Designing a minibinder against a Pseudoalteromonas N-acetyltransferase

A tyrosine near the C-terminus of the target, an N-acetyltransferase from Pseudoalteromonas, offers its broad ring to an 88-residue minibinder. The binder's two helices also reach across target loops rich in charged side chains and backbone groups.

Target sequence: MSVLRPRAVFEEYEDGTFKLVMLEPSVALQDYEVVMRNQVRLRAFFKGIMNWPKADMTLAENTASLAHHQSEFEQREAFAFSVFKVPSGACIGSVYIDPSRSIEFDCELYFWLDEKELQLEQQLANTLCDWLLKEWGLSRVALVGRQIPLSDWLRDIKAQSLVYLS

Starting binder: MFEEIDVDEDIEVTPENADKFIEVLEKAVNRRIEDFRSRLESEADESGRVTGADFAKQYRLFLDNVVYTFEKIARFFYGALKAKKEQQ

This is the structural model for those sequences.
Amino acid sequence: MSVLRPRAVFEEYEDGTFKLVMLEPSVALQDYEVVMRNQVRLRAFFKGIMNWPKADMTLAENTASLAHHQSEFEQREAFAFSVFKVPSGACIGSVYIDPSRSIEFDCELYFWLDEKELQLEQQLANTLCDWLLKEWGLSRVALVGRQIPLSDWLRDIKAQSLVYLS
Amino acid sequence: MFEEIDVDEDIEVTPENADKFIEVLEKAVNRRIEDFRSRLESEADESGRVTGADFAKQYRLFLDNVVYTFEKIARFFYGALKAKKEQQ
Repeated sequence: MSVLRPRAVFEEYEDGTFKLVMLEPSVALQDYEVVMRNQVRLRAFFKGIMNWPKADMTLAENTASLAHHQSEFEQREAFAFSVFKVPSGACIGSVYIDPSRSIEFDCELYFWLDEKELQLEQQLANTLCDWLLKEWGLSRVALVGRQIPLSDWLRDIKAQSLVYLS
Repeated sequence: MFEEIDVDEDIEVTPENADKFIEVLEKAVNRRIEDFRSRLESEADESGRVTGADFAKQYRLFLDNVVYTFEKIARFFYGALKAKKEQQ
């Protein structure tokens, strides 16, 4: 289905701490290495949200996943980014800006950082919410599993669906 | 994630479901209008004036997000009806 007016696409963001770039396969090796050395913590965080990463995820599977994220981005369905630390250029995590399943929020925001960079997570959250507000016009950002406990989120989404099915 | 609408798929919409859809849509669009007003007010100078550039930016964001809101709510509504149909 075509849209009368497609949303503007923001492929990059940069400030003095973070550079975000559309997630795509050219960074697959760097991304794979940071994902897999953090895999236990990532599986714990994403439990109940998605089954990722598999303990035996291969580089080929990660590369295919990155190509999928790029395709979603280009089709304006969902917007995933690699996070690079400034000025080193080290790949340190990912950001996922998804359409919200709740009508009370404008988007669902997920992100993670390498274990050595966890002290920057609050700064990244603030940066992302500010960017989403100022450049995307999205003020009601759901930080699921962070500001909103996952169990509360899932309950609220289910309750909302029942409103339509009366 | 809400479902993409398949224009060729036959789904049943009752009058009650249609009324709920419209009520939800109105609420969400009204929130977009309120957001637009708020952002314009935050960009205004001491005399309440907004530059043409700031207005154009805020209007573009408003328009883009109204379209996004329509599409999101329509896809969510469709997905809920489709899930109910599949459970029968």

All structures and binding outcomes here come from computation, not experiment. Each trial alters the best design so far and is judged against it, and only improvements are carried forward.

1. Problem: Does the K72Y variant gain or lose affinity for the target? Solution: It is predicted to lose affinity. Lys72, on the binder's second helix, hydrogen-bonds to the backbone of target Phe105. With tyrosine there, the binder cannot be placed reliably. A slender, flexible lysine probably reaches this loop more easily than a rigid ring does.

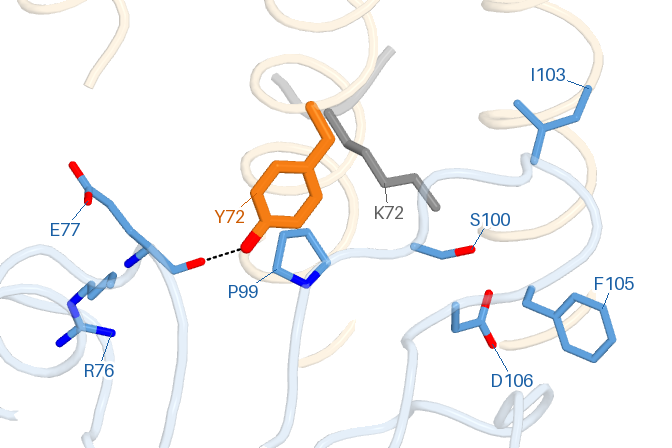
K72Y near target Ile103, Phe105 and Asp106, with the old side chain gray, the new one orange and target residues blue. Only one of the repeated predictions is pictured each time, with dashes for its possible hydrogen bonds; some don't hold up in repeat predictions, and the text doesn't count them.

2. Problem: What does N65W do to the interaction with the target? Solution: It loosens the modelled interaction. Asn65, on the binder's second helix, hydrogen-bonds to target Arg7 and the backbone of Trp136 and Gly137. The variant has no dependable binding geometry, perhaps because a bulky indole cannot replace a small amide that both donates and accepts hydrogen bonds.

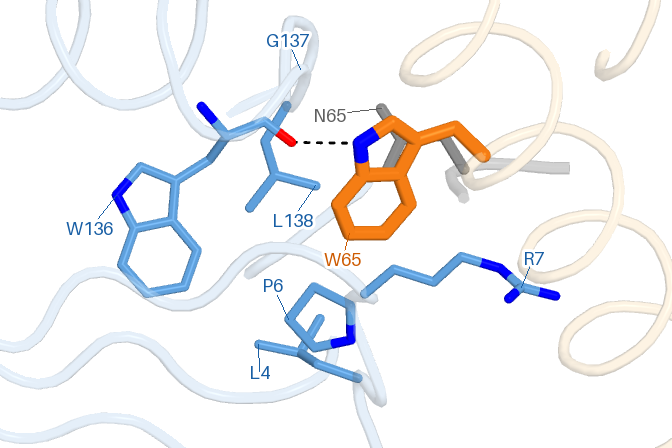
N65W beside target Arg7, Trp136 and Gly137.

3. Problem: Is the F76I variant better, worse or the same as the best design so far for binding? Solution: Better, by prediction, and F76I is kept. On the binder's second helix, Phe76 lies against target Gln160, Ser161 and Tyr164, whereas isoleucine meets target Arg101. Binder Lys72 also gains a hydrogen bond to the backbone of target Ser102. The smaller side chain may let the helix settle closer to that loop.

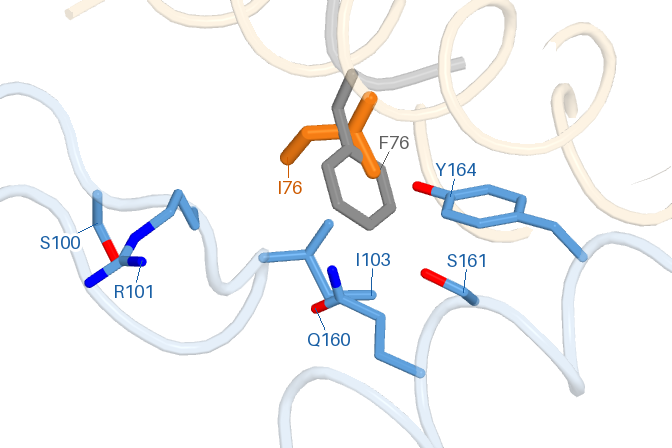
F76I among target Arg101, Gln160, Ser161 and Tyr164.

4. Problem: Is R32H+R60Y an upgrade for binding? Solution: Yes, it is a predicted upgrade, and both substitutions are carried forward. On the binder's first helix, Arg32 forms a salt bridge with target Asp106, which histidine only grazes. On the second, Arg60 hardly reaches target Ala8, while tyrosine rests against target Arg7. Elsewhere, binder Lys20, Asp35 and Arg39 gain packing on target Val163, Ser139 and Leu133, respectively, while binder Phe2, Val24 and Lys27 lose contacts with target Pro99, Ile103 and Glu104. A neutral ring plausibly suits the target's arginine better than another positive charge, but neither substitution can be credited alone.

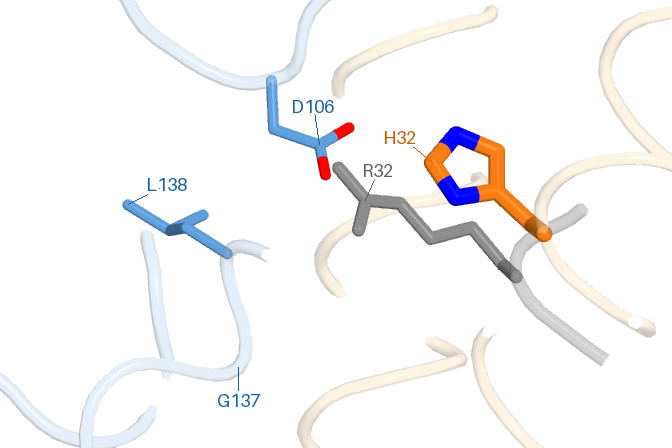
R32H near target Asp106, Gly137 and Leu138.

5. Problem: How does R39Q change binding to the target? Solution: It sharply erodes predicted binding. Arg39, on the binder's first helix, lies against target Leu133 and hydrogen-bonds to Ser139. Glutamine merely brushes that leucine. Binder Asp35 also loses its packing on target Ser139, and binder Lys57 its salt bridge to target Glu135. Arginine's reach seems to help seat this edge of the interface.

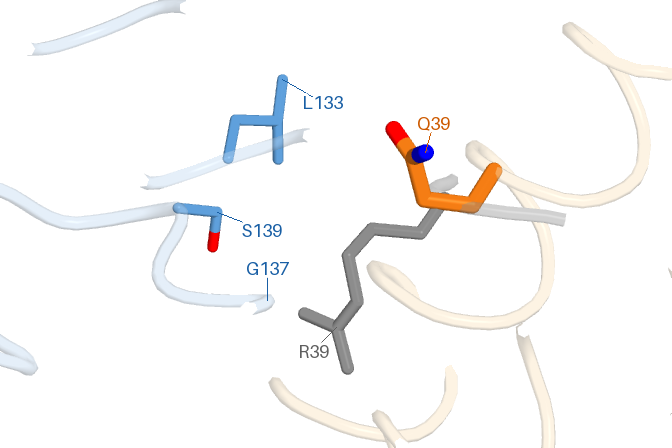
R39Q beside target Leu133, Gly137 and Ser139.

6. Problem: Does the R39E+D64N variant gain or lose affinity? Solution: It is expected to lose a great deal. Binder Arg39 engages target Leu133 and Ser139, while Asp64, on the binder's second helix, packs and forms a salt bridge with target Arg7. Reversing one charge and removing the other leaves no trustworthy model of the complex. Either change, or both, could be responsible.

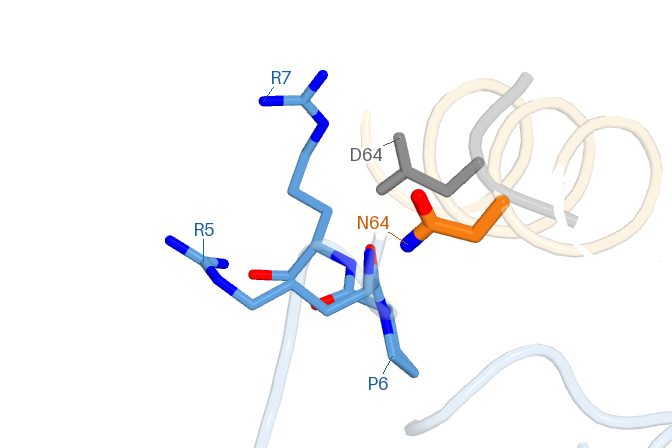
D64N, overlaid on the earlier design's pose, near target Arg5, Pro6 and Arg7.

7. Problem: What does E16H do to the interaction? Solution: It is predicted to loosen it. Glu16, on the binder's first helix, scarcely meets target Ser166, whereas histidine packs against that residue and hydrogen-bonds to its backbone. These added contacts do not explain the decline.

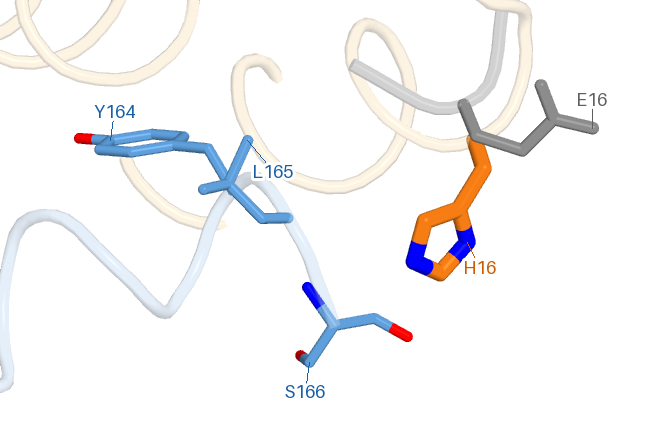
E16H beside target Tyr164, Leu165 and Ser166.

8. Problem: Is V24Y+L61Y better, worse or the same for binding? Solution: Far worse, as computed. Val24, on the binder's first helix, touches target Tyr164, and Leu61, on its second, sits against target Gly137. With both tyrosines, the binder's placement becomes uncertain. Crowding or a poorly accommodated hydroxyl could be the cause, but this trial cannot say at which position.

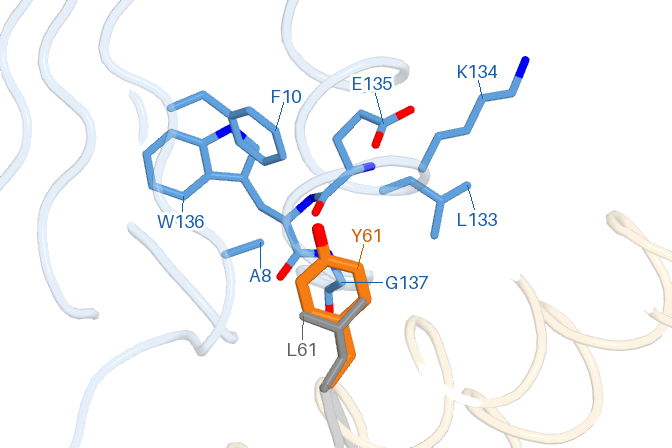
L61Y, overlaid on the earlier design's pose, near target Glu135, Trp136 and Gly137.

9. Problem: Is R31E+D64E an upgrade over the best design so far? Solution: No, it is a steep predicted downgrade. Arg31, on the binder's first helix, hydrogen-bonds to the backbone of target Ile103, forms a salt bridge with Glu104 and packs against Arg140 despite their like charges. Binder Asp64 pairs with target Arg7. No convincing complex emerges for the variant. Binder Glu31 may repel target Glu104, and the longer acid at position 64 may fit poorly, but the effects cannot be separated.

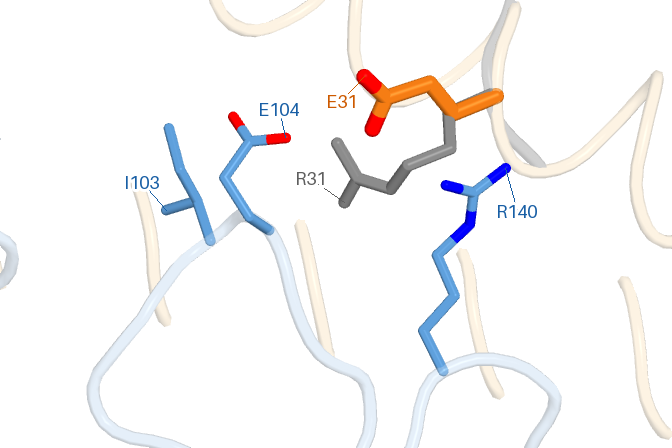
R31E, overlaid on the earlier design's pose, near target Ile103, Glu104 and Arg140.

10. Problem: How does V24A change binding? Solution: It greatly erodes modelled binding. Binder Val24 rests on target Tyr164, which alanine can barely reach. Binder Asn17 also loses its hydrogen bond to that tyrosine's backbone, and new bonds from binder Lys20 to target Val163 and Ser166 do not compensate. Valine's branched side chain may fill space that helps position the first helix.

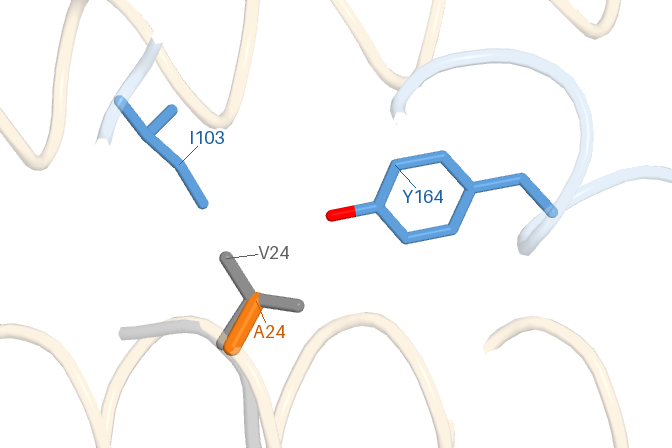
V24A near target Ile103 and Tyr164.

11. Problem: Does the F21G variant gain or lose affinity? Solution: Its predicted affinity falls steeply. Phe21, on the binder's first helix, only skims target Tyr164, yet the variant has no reliable bound arrangement. So faint a contact hardly explains this. Glycine removes hydrophobic bulk and tends to destabilize helices, so the damage may lie in the binder's own fold.

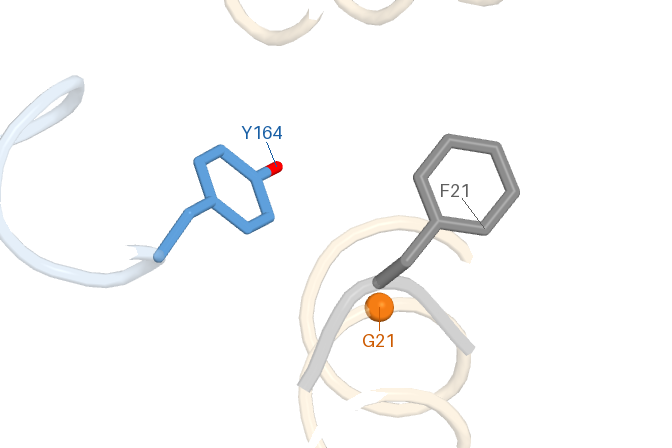
F21G, overlaid on the earlier design's pose, near target Tyr164.

12. Problem: What does A80R+K84R do to the interaction? Solution: It loosens the computed interaction severely. Late in the binder's second helix, Ala80 nestles against target Ser161, Tyr164 and Leu165, and binder Lys84 leans on the same leucine. The variant cannot be positioned with confidence. Arginine may be too large for the alanine's niche, although neither substitution is tested alone.

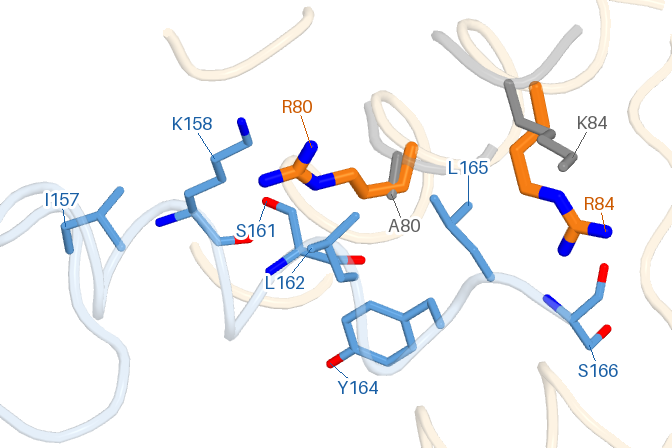
A80R+K84R, overlaid on the earlier design's pose, near target Ser161, Tyr164 and Leu165.

13. Problem: Is D64R better, worse or the same for binding? Solution: Far worse, by prediction. Binder Asp64 forms a salt bridge with target Arg7, and the variant yields no credible complex. The likely reason is that an attractive pair becomes two bulky positive side chains facing each other.

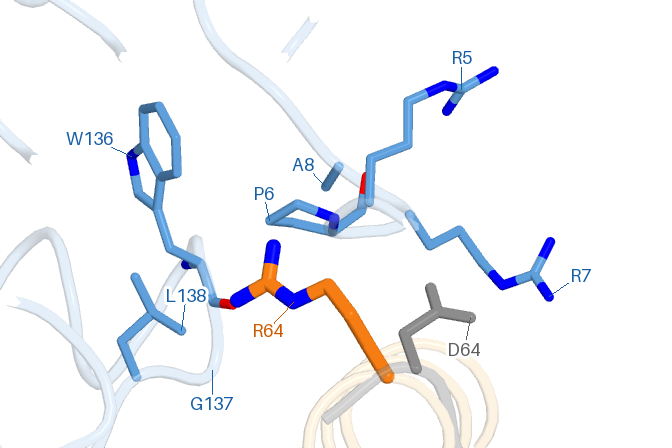
D64R, overlaid on the earlier design's pose, near target Arg5, Arg7 and Trp136.

14. Problem: Is R39Y an upgrade for binding? Solution: No, it is expected to be a large downgrade. Binder Arg39 packs against target Leu133 while hydrogen-bonding to Ser139, and with tyrosine the binding mode is unresolved. Like glutamine, the ring apparently cannot reproduce arginine's long, flexible stem and charged tip.

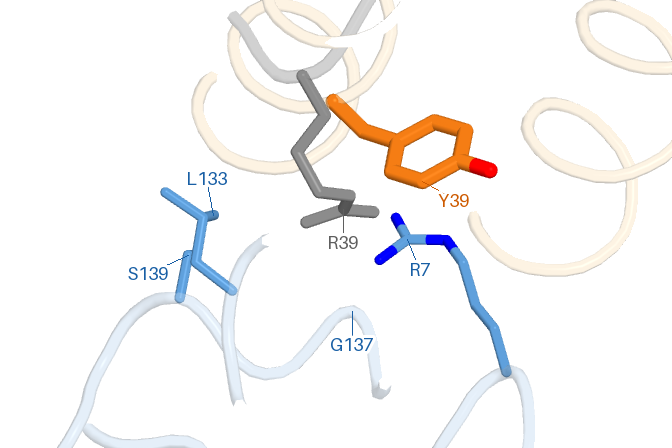
R39Y near target Leu133, Gly137 and Ser139.

15. Problem: How does L61F change binding? Solution: It strongly boosts predicted binding, and L61F is kept. Binder Leu61 touches target Gly137, whereas phenylalanine covers Trp136 as well. Binder Arg31 switches its salt bridge from target Glu104 to Asp106, while binder Asn17 and Val24 give up their hydrogen bond and packing, respectively, with target Tyr164. The broader nonpolar face probably suits the tryptophan. This suggests that the trouble with V24Y+L61Y lies in position 24 or the extra hydroxyl at 61.

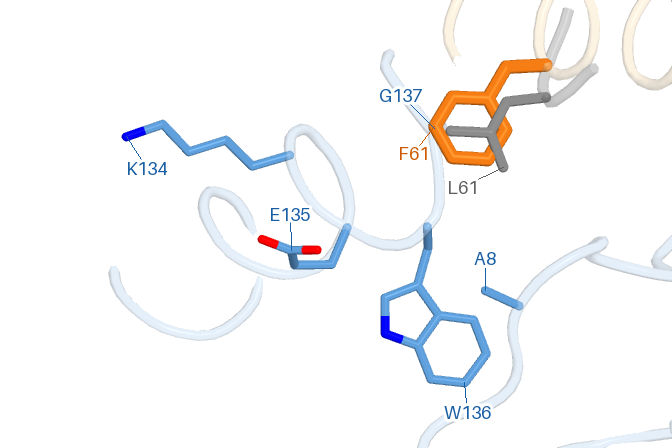
L61F beside target Glu135, Trp136 and Gly137.

16. Problem: Does the N17F variant gain or lose affinity? Solution: It loses affinity in the model. Asn17, on the binder's first helix, now only brushes target Tyr164, while phenylalanine packs against it. Binder Phe61 gains contact with target Glu135, but binder Ala80 parts from target Ser161. The new ring may shift the binder enough to cost more than it adds.

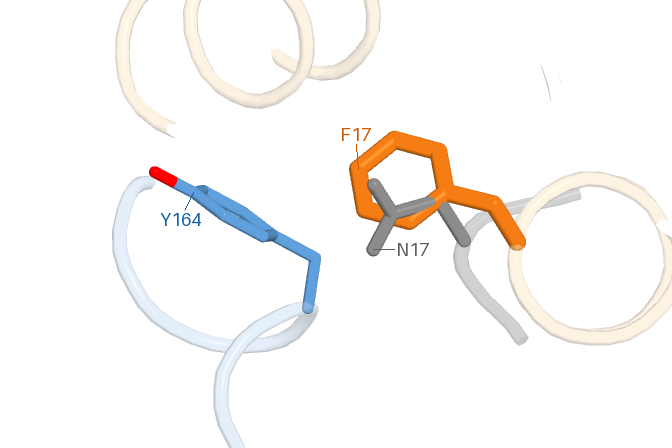
N17F beside target Tyr164.

17. Problem: What does N17S do to the interaction? Solution: Nothing notable; the predicted interaction holds, and the binder keeps Asn17. Asparagine and serine both make only glancing contact with target Tyr164, so either small polar side chain seems acceptable.

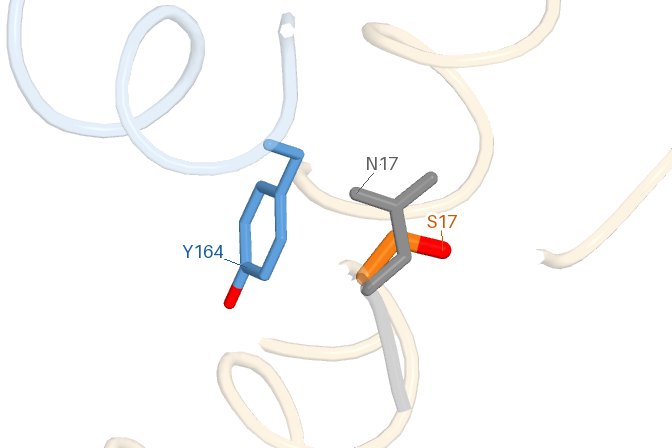
N17S beside target Tyr164.

18. Problem: Is D35Y better, worse or the same for binding? Solution: Far worse, as modelled. Asp35, on the binder's first helix, touches target Ser139 and forms a salt bridge with Arg140, despite lying near the target's acidic Asp106. The variant finds no well-defined placement. Losing the charge pair and adding bulk probably outweigh any relief from repulsion.

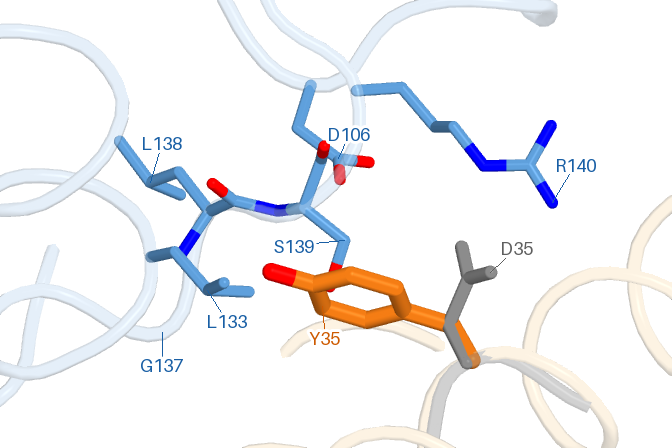
D35Y, overlaid on the earlier design's pose, near target Asp106, Ser139 and Arg140.

The best design overall carries R32H+R60Y+L61F+F76I. It is predicted to bind far better than the starting design, and its interface is modelled with confidence.

Final binder: MFEEIDVDEDIEVTPENADKFIEVLEKAVNRHIEDFRSRLESEADESGRVTGADFAKQYYFFLDNVVYTFEKIARIFYGALKAKKEQQ

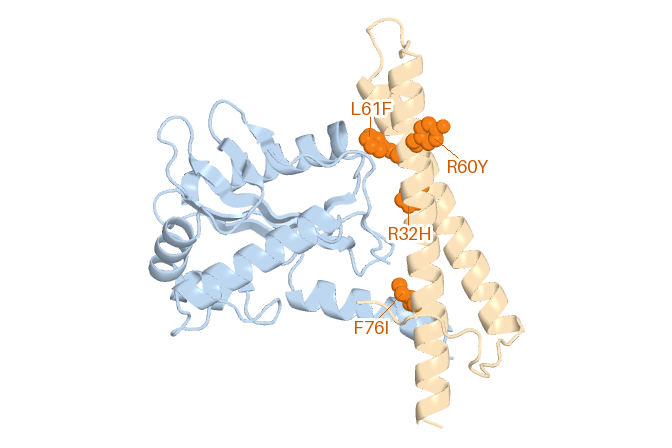
The final complex, with the target pale blue, the binder pale orange and side chains that differ from the start as orange spheres.

What does this target want from a binder? On the binder's second helix, the predictions favor a nonpolar aromatic Phe61 against target Trp136 and Gly137, and an acidic Asp64 facing target Arg7. Binder Tyr60 meets the same arginine, though its benefit is seen only together with His32. The binder's small amide Asn65 and flexible Lys72 supply hydrogen bonds to the backbone of target loops. Near the target's C-terminal helix, isoleucine is preferred to phenylalanine at binder position 76, where it ends up against target Gln160, and the binder's compact Ala80 fits beside target Tyr164.

On the binder's first helix, the predictions favor Asp35 opposite target Arg140 and the long Arg39 across target Leu133 and Ser139. Binder Arg31 pairs with the target's acidic loop, although it is never changed alone. The binder's hydrophobic Phe21 and Val24 are worth keeping despite little direct contact in the final model.

The predictions disfavor reversing paired charges, replacing these hydrogen-bonding side chains with large rings, and trimming the first helix's hydrophobic residues. Extra contacts with the target's tail from binder positions 16 and 17 come with weaker predicted binding, so a new contact has to be judged by how the whole complex fares.